# Designing a nanobody against the quinol monooxygenase YgiN

Target, YgiN from Cytophagales (possibly one domain of the protein): MKTVKVTYKVSSNFAVQNMDNIKAFIEDIKKMNDPAIRYVSYLGSDKQTFTHIASFENDEAQKRFLSLPSFKSFQVKRDESGLEIGQDIDELSLVAATYKLFD

Starting binder, a 126-residue nanobody: QVQLVESGGGLVQAGGSLRLSCAASGRTSSTKGMGWFRQAQGKEREFVATITLRDGNTYYTNSVKGRFTISRDDATNTVYLQMNSLKPEDTAIYYCAASKIRDLWLLSMDDEYQYWGQGTQVTVSS

Here is the predicted structure of the unmutated complex.
Amino acid sequence: MKTVKVTYKVSSNFAVQNMDNIKAFIEDIKKMNDPAIRYVSYLGSDKQTFTHIASFENDEAQKRFLSLPSFKSFQVKRDESGLEIGQDIDELSLVAATYKLFD
Amino acid sequence: QVQLVESGGGLVQAGGSLRLSCAASGRTSSTKGMGWFRQAQGKEREFVATITLRDGNTYYTNSVKGRFTISRDDATNTVYLQMNSLKPEDTAIYYCAASKIRDLWLLSMDDEYQYWGQGTQVTVSS
């Protein structure tokens, strides 16, 4: 199991478009119906900072997710928008949870 | 075609430091990311660190973050891995790799790299 936290800050004029782009690739994750992928995206109180938390049961699930065209499109559009604060990627270790991430 | 040559490996005591170098040659203009992977005896190859060559953005596996630093020298087409506070668990063959993509997250996956070096041994004694 691998958990990744991604944090970045977009310009204020891109925030709405970024949310729409996120919703698009989240719909594609839902259509995959893959029990080995967990993904959530949060918008900070500044309305510009996004935090994504993604968990994968194995490397193959992560590879399937990273290959999604809508996710790749999201990354290109976000990076071309001119980030105010660049992408920070941190690999997390699970300490505890009140629910099962994977069966 | 891109050729990668690692150097700088060796034997070091725990707590010590090493700097690995990876010199790239050939058709390097299409290369957008470079990274380091390692393989301990009897284990699968694992991601260590990556850098995007245009932007200089970096990503590290959790076990090396704060101890290892990846950097680049565009003038010499060379990427470095500065390894500080070395532990016996860091003992492995270290491989340099180069990729045509610059997506920082994808660059943590070994199958996103098209070119690989021969590897250099790092041994950390207790």

The site combines helical residues of the target, between Gln62 and Asp79, with strand residues including Val4, Val6, Tyr39, Ala54, Phe56 and Ile89 to Glu91, and loop residues such as Gln87. Numbering is sequential along each chain and follows no antibody scheme. All structures and binding outcomes here are computed predictions, not assay results.

At the start, the binder's CDR3 places Trp105 among hydrophobic target side chains, with Asp103, Leu104, Leu106, Met109 and Asp111 making contacts nearby. Tyr59 in CDR2 and the framework residues Asn62 and Lys65 meet the target's Ile89 to Glu91 strand. Each step mutates the parent sequence, meaning the best design so far.

## Leucine 104 to glutamate

Against the target, leucine 104 to glutamate is a predicted regression from the parent sequence. The binder's Leu104 rests on the target's Ile89, whereas the mutant has no reliable docked position. A carboxylate is probably a poor partner for that nonpolar side chain.

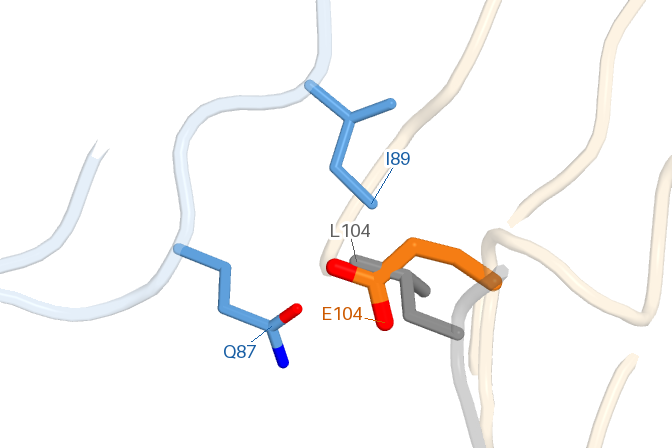
Leucine 104 to glutamate near Gln87 and Ile89, with the old side chain in gray, the new one in orange and target residues in blue. Dashes in these pictures mark polar contacts in a single prediction; the discussion ignores those that don't recur across predictions.

## Leucine 104 to tyrosine, leucine 106 to glutamine

Predicted affinity declines with leucine 104 to tyrosine and leucine 106 to glutamine. The leucines contact the target's Ile89 and Leu66, respectively, and without them the binder cannot be placed with confidence. Either the added bulk or the added polarity could be responsible.

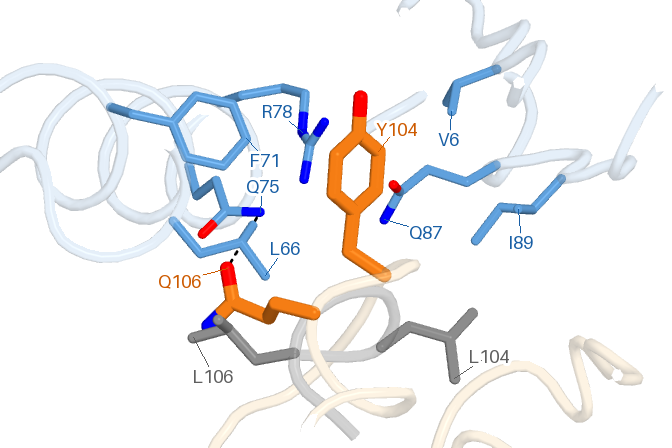
Leucine 104 to tyrosine and leucine 106 to glutamine, with target residues including Leu66, Phe71 and Ile89.

## Tyrosine 59 to leucine, leucine 104 to phenylalanine

Tyrosine 59 to leucine with leucine 104 to phenylalanine renders the binder less potent in the prediction. Both original residues lie against the target's Ile89, and the mutant's placement is uncertain. Since both replacements are hydrophobic, shape probably matters here too.

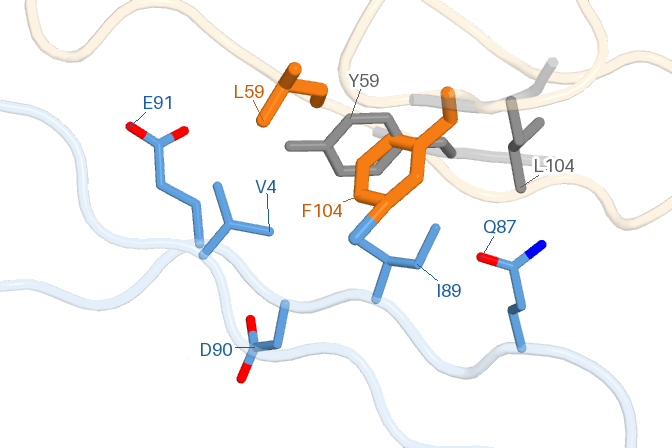
Tyrosine 59 to leucine and leucine 104 to phenylalanine near the target's Val4, Gln87 and Ile89 to Glu91.

## Tryptophan 105 to valine

Tryptophan 105 to valine is a computed regression from the parent sequence. The indole ring sits among the target's Val4, Val6, Tyr39, Ala54, Phe56, Phe65, Leu66 and Phe71. Valine yields no dependable complex, presumably because it is too small to fill this pocket.

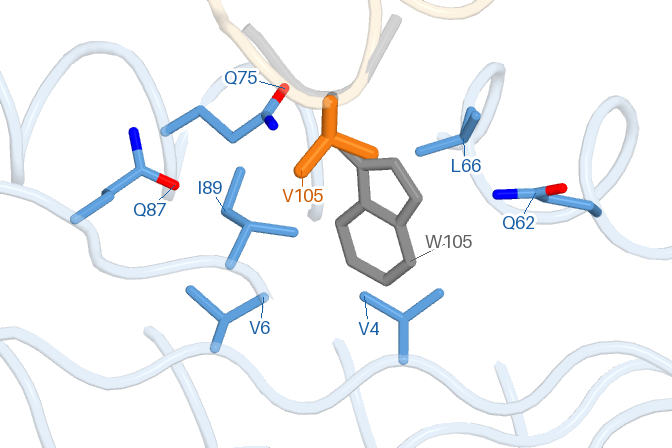
Tryptophan 105 to valine, with target residues including Val4, Val6 and Leu66.

## Tyrosine 59 to tryptophan, arginine 102 to tyrosine

Predicted affinity improves greatly with tyrosine 59 to tryptophan and arginine 102 to tyrosine. Trp59 keeps the contact with the target's Ile89 and adds a hydrogen bond to its backbone, for which the indole NH is a suitable donor. In CDR3, Tyr102 leans on the target's Asp79, where arginine had no lasting partner.

The binder's Asn57 and Asp103 also gain hydrogen bonds to the target's Gln87, the former to its backbone. Neither mutation can take sole credit, and both are carried forward.

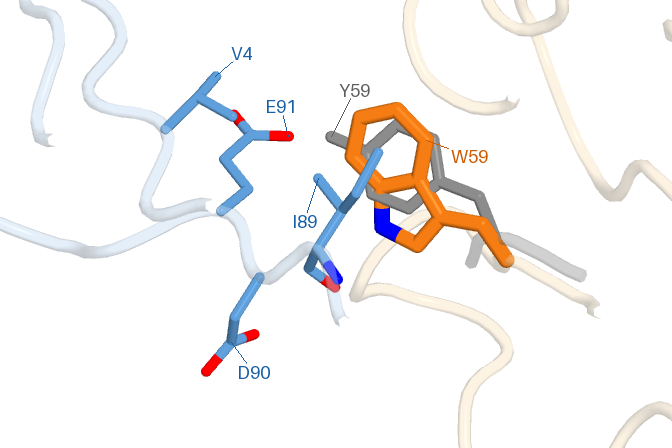
Tyrosine 59 to tryptophan beside the target's Val4, Ile89, Asp90 and Glu91.

## Aspartate 103 to threonine, leucine 104 to tyrosine

Aspartate 103 to threonine with leucine 104 to tyrosine makes the modelled binder far less potent. Although close to the like-charged Asp79, the binder's Asp103 forms a salt bridge with the target's Arg78 and hydrogen bonds with Gln75 and Gln87. Threonine cannot supply that charge, and tyrosine alters the Ile89 contact. No reliable binding mode emerges.

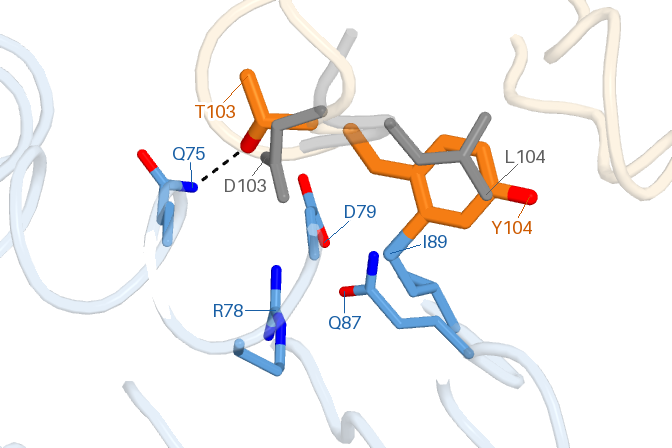
Aspartate 103 to threonine and leucine 104 to tyrosine near the target's Gln75, Arg78, Asp79, Gln87 and Ile89.

## Tyrosine 102 to glutamate, leucine 104 to histidine

Tyrosine 102 to glutamate with leucine 104 to histidine is a large predicted regression. The parent residues contact the target's Asp79 and Ile89, while the mutant has no settled position. Glutamate may repel Asp79, and a polar imidazole may suit Ile89 poorly.

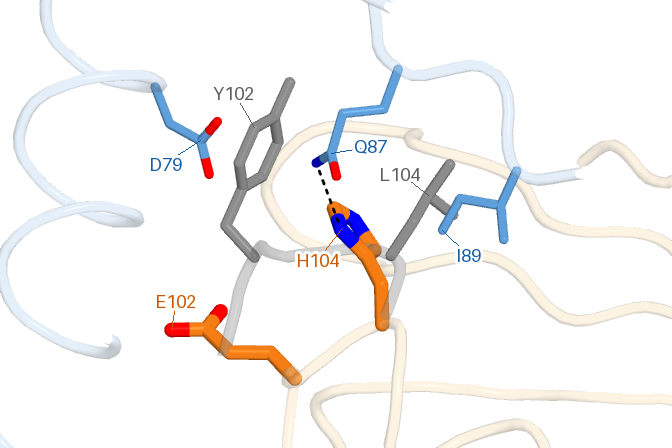
Tyrosine 102 to glutamate and leucine 104 to histidine near the target's Asp79, Gln87 and Ile89.

## Leucine 104 to tyrosine, glutamate 112 to glutamine

Computed affinity falls sharply with leucine 104 to tyrosine and glutamate 112 to glutamine. One mutation replaces the leucine on the target's Ile89, and the other removes the charge that pairs CDR3 with the target's Lys72. Docking becomes uncertain, as with every replacement of Leu104 so far, so the cost of losing the salt bridge is unknown.

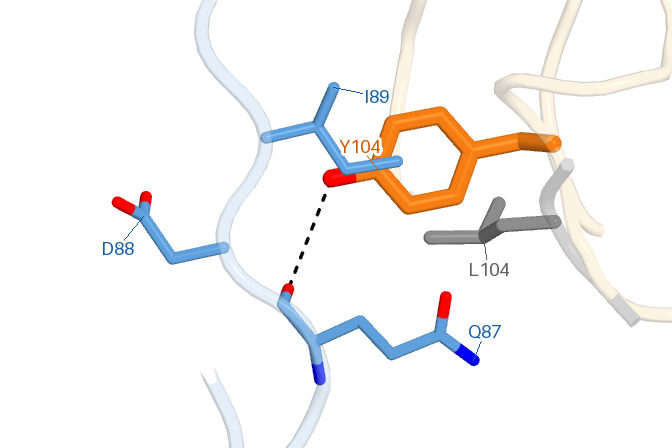
Leucine 104 to tyrosine beside the target's Gln87, Asp88 and Ile89.

## Methionine 109 to glutamine

Methionine 109 to glutamine renders the binder more potent in the prediction. Methionine lies against the target's Lys63 and Leu66. Glutamine retains the Leu66 contact and hydrogen-bonds to Lys63, suggesting that a slender side chain with a polar tip suits this mixed surface.

The binder's Leu104 also gains a backbone hydrogen bond to the target's Gln87, and Asp111 regains its initial salt bridge with Lys63. Gln109 joins the parent sequence.

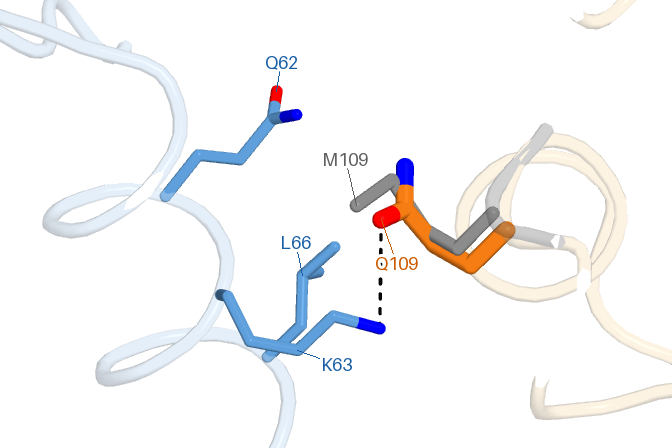
Methionine 109 to glutamine beside the target's Gln62, Lys63 and Leu66.

## Glutamine 109 to tryptophan

Glutamine 109 to tryptophan is a large computed regression. In place of glutamine's contacts with the target's Lys63 and Leu66, there is no trustworthy interface. The rigid ring may not fit where the flexible methionine and glutamine both do.

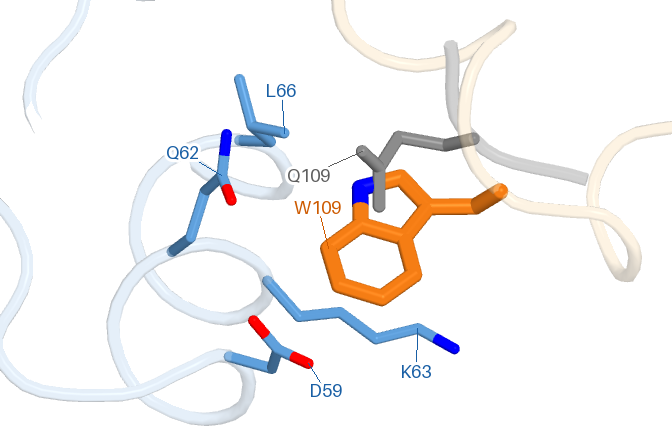
Glutamine 109 to tryptophan near the target's Asp59, Gln62, Lys63 and Leu66.

## Tyrosine 102 to alanine, aspartate 103 to glycine

Predicted affinity drops steeply with tyrosine 102 to alanine and aspartate 103 to glycine. Neither small residue keeps hold of the target, so their contacts with Gln75, Arg78, Asp79 and Gln87 vanish. The binder shifts, and its Arg54, Asn57 and Trp59 lose hydrogen bonds to the target's backbone at Asp79, Gln87 and Ile89. This part of CDR3 thus appears to help position CDR2.

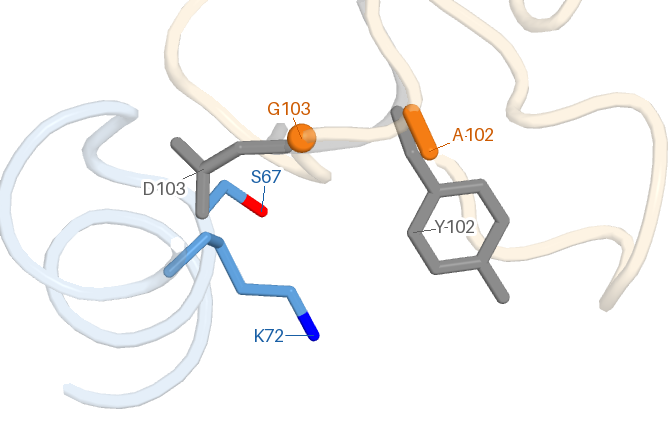
Tyrosine 102 to alanine and aspartate 103 to glycine near the target's Ser67 and Lys72, with the old binder superimposed on the new pose.

## Glutamine 114 to aspartate

Glutamine 114 to aspartate leaves the modelled binder about as potent as before. Neither residue at this CDR3 position makes a persistent target contact, which probably explains the indifference to charge. The parent sequence keeps Gln114.

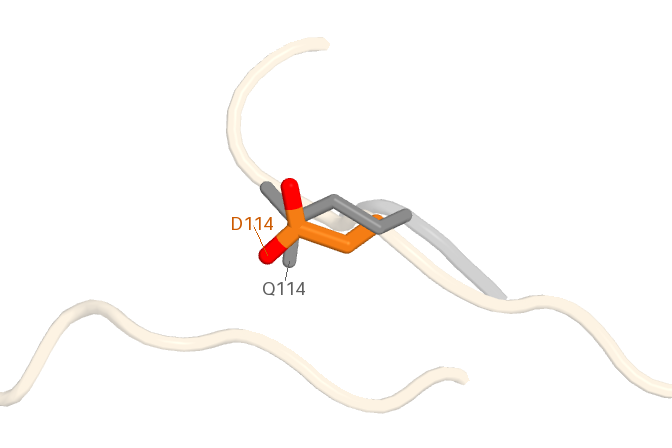
Glutamine 114 to aspartate, with no target residue near enough to show.

## Aspartate 103 to tyrosine

Aspartate 103 to tyrosine is a large predicted regression, and the mutant cannot be docked with confidence. Tyrosine is bulkier and lacks the charge that pairs with the target's Arg78. Together with the threonine and glycine variants, this single mutation suggests that a compact carboxylate suits the space among Gln75, Arg78 and Gln87.

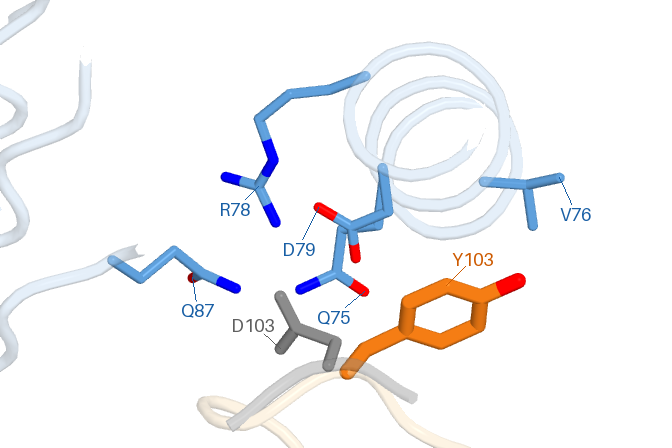
Aspartate 103 to tyrosine among the target's Gln75, Val76, Arg78, Asp79 and Gln87.

## Tryptophan 59 to glutamine

Computed affinity declines greatly with tryptophan 59 to glutamine. Glutamine still touches the target's Ile89 but makes no hydrogen bond to its backbone, and the binder's Leu104 loses its bond to Gln87. New contacts from the binder's Asn62 to Glu91 and Trp105 to Ile89 do not compensate. The broad indole ring probably fits this strand better.

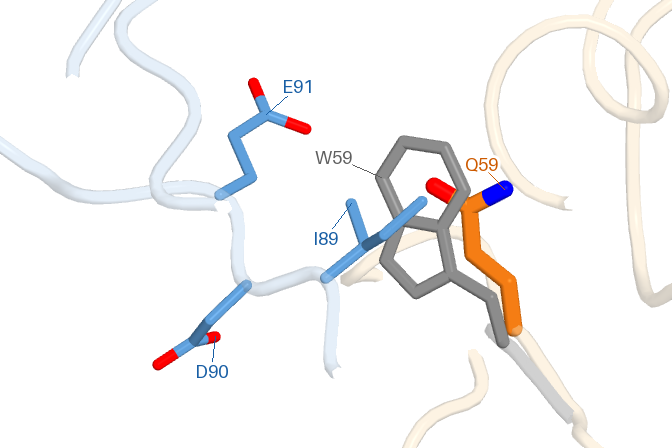
Tryptophan 59 to glutamine beside the target's Ile89, Asp90 and Glu91.

## Arginine 54 to isoleucine, tyrosine 102 to aspartate

Arginine 54 to isoleucine with tyrosine 102 to aspartate renders the binder less potent in the prediction. Isoleucine loses arginine's hydrogen bond to the backbone of the target's Asp79, while Asp102 puts a like charge beside that residue instead of a ring. The binder's Asn57 and Leu104 also lose their bonds to Gln87. Either mutation could contribute.

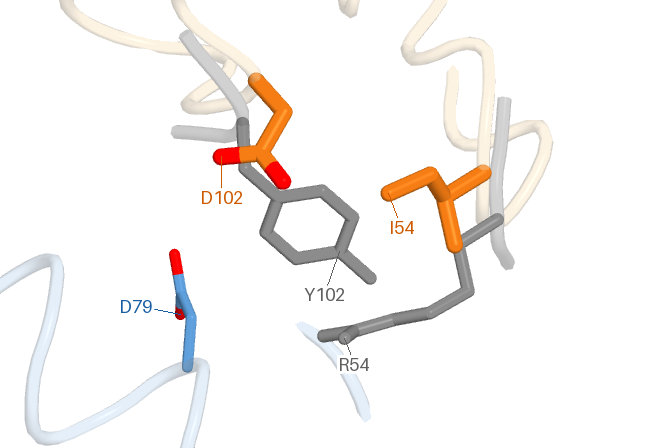
Arginine 54 to isoleucine and tyrosine 102 to aspartate near the target's Asp79.

## Threonine 31 to isoleucine, threonine 52 to serine

Threonine 31 to isoleucine with threonine 52 to serine is a predicted improvement on the parent sequence. These CDR1 and CDR2 positions have no lasting target contact before or after, so any effect is presumably indirect.

The binder's Arg54, Trp105 and Leu106 gain packing against the target's Asp79, Ile89 and Phe71, respectively. Hydrogen bonds are lost from Trp59 to Ile89, Asn62 to Glu91 and Asp103 to Gln75, so these bonds appear dispensable. The contacts do not clearly explain the gain. Both mutations are carried forward.

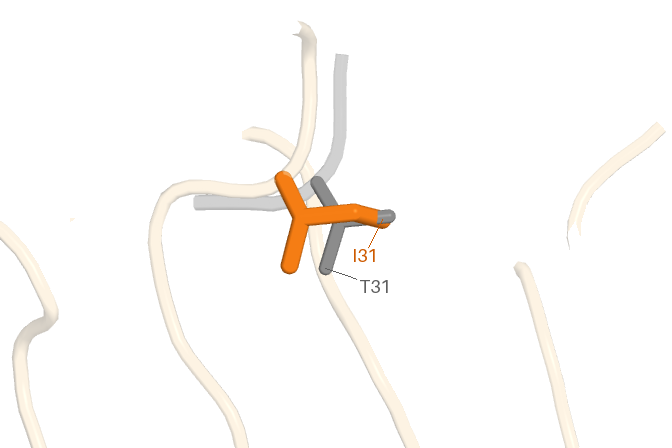
Threonine 31 to isoleucine, with no target residue within drawing range.

## Arginine 54 to tyrosine, tyrosine 102 to glycine

Predicted affinity declines with arginine 54 to tyrosine and tyrosine 102 to glycine. Tyr54 preserves the hydrogen bond to the backbone of the target's Asp79 but loses arginine's packing and salt bridge, and Gly102 makes no steady contact. The hydrogen bonds lost in the previous step return, while the binder's Leu104 releases Gln87 and Trp105 releases Ile89. The looser hold on Asp79 is a plausible cause.

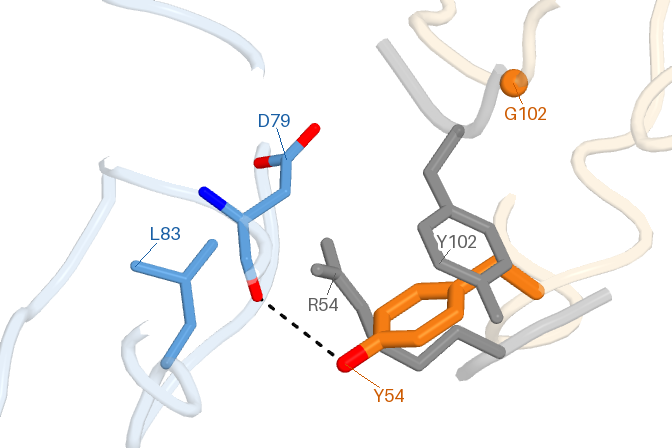
Arginine 54 to tyrosine and tyrosine 102 to glycine near the target's Asp79 and Leu83.

## Arginine 54 to lysine, tryptophan 59 to tyrosine

Arginine 54 to lysine with tryptophan 59 to tyrosine makes the modelled binder less potent. Lysine keeps the positive charge yet only grazes the target's Asp79, and Tyr59 still rests on Ile89. The binder's Asp103 regains its bond to Gln75, and Trp105 replaces Leu106 against Phe71. The loss may reflect the missing guanidinium group, the smaller ring, or both.

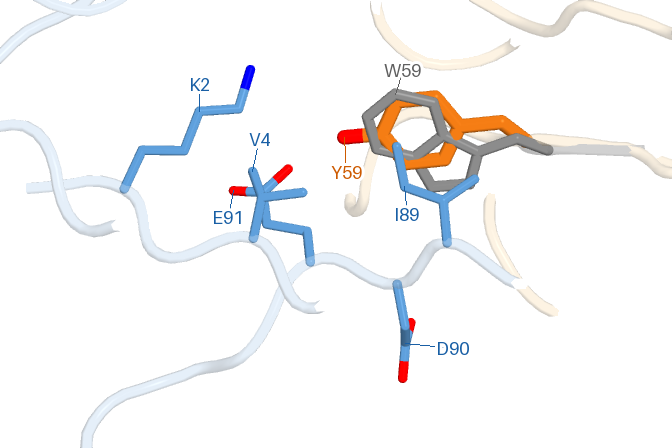
Tryptophan 59 to tyrosine near the target's Lys2, Val4 and Ile89 to Glu91.

## What the target asks of a binder

The best design carries Ile31, Ser52, Trp59, Tyr102 and Gln109. Its interface is modelled with confidence, and it is predicted to bind far better than the starting nanobody.

Final sequence: QVQLVESGGGLVQAGGSLRLSCAASGRTSSIKGMGWFRQAQGKEREFVATISLRDGNTWYTNSVKGRFTISRDDATNTVYLQMNSLKPEDTAIYYCAASKIYDLWLLSQDDEYQYWGQGTQVTVSS

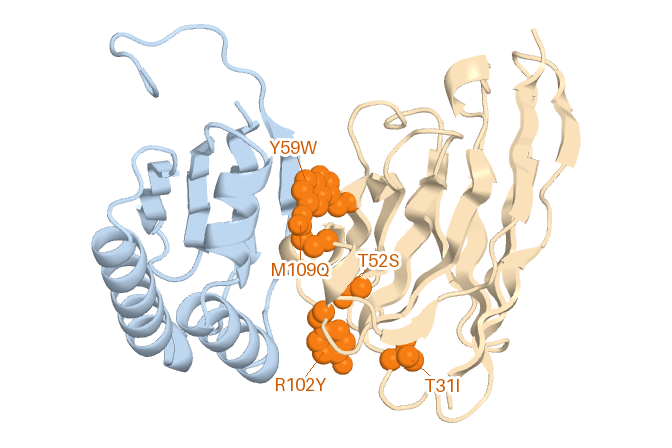
The final complex, with the target in pale blue, the binder in pale orange and side chains that differ from the start as orange spheres.

The predictions favor a large aromatic residue at binder position 105, filling the target's hydrophobic pocket. Leucines flank it, Leu104 against Gln87 and Ile89, and Leu106 against Leu66, Phe71 and Gln75. They also favor tryptophan at 59 over Ile89 and a flexible, polar-tipped glutamine at 109, although its Lys63 hydrogen bond is absent from the final model.

Around this core, the favored design matches the target's charges: the binder's Asp103 meets Arg78, Asp111 meets Lys63, Glu112 meets Lys72, Lys65 meets Asp90 and Arg54 meets Asp79. Of these, only Asp103 is tested alone. Tyr102 adds a ring against Asp79, and Asn57 bonds to the backbone of Gln87.

The predictions disfavor shrinking Trp105, putting tyrosine at 103 or tryptophan at 109, and placing glutamate at 104 or glutamine at 59. On the weaker evidence of paired mutations, they also argue against rings at 104, acidic or very small residues at 102, and replacing Arg54.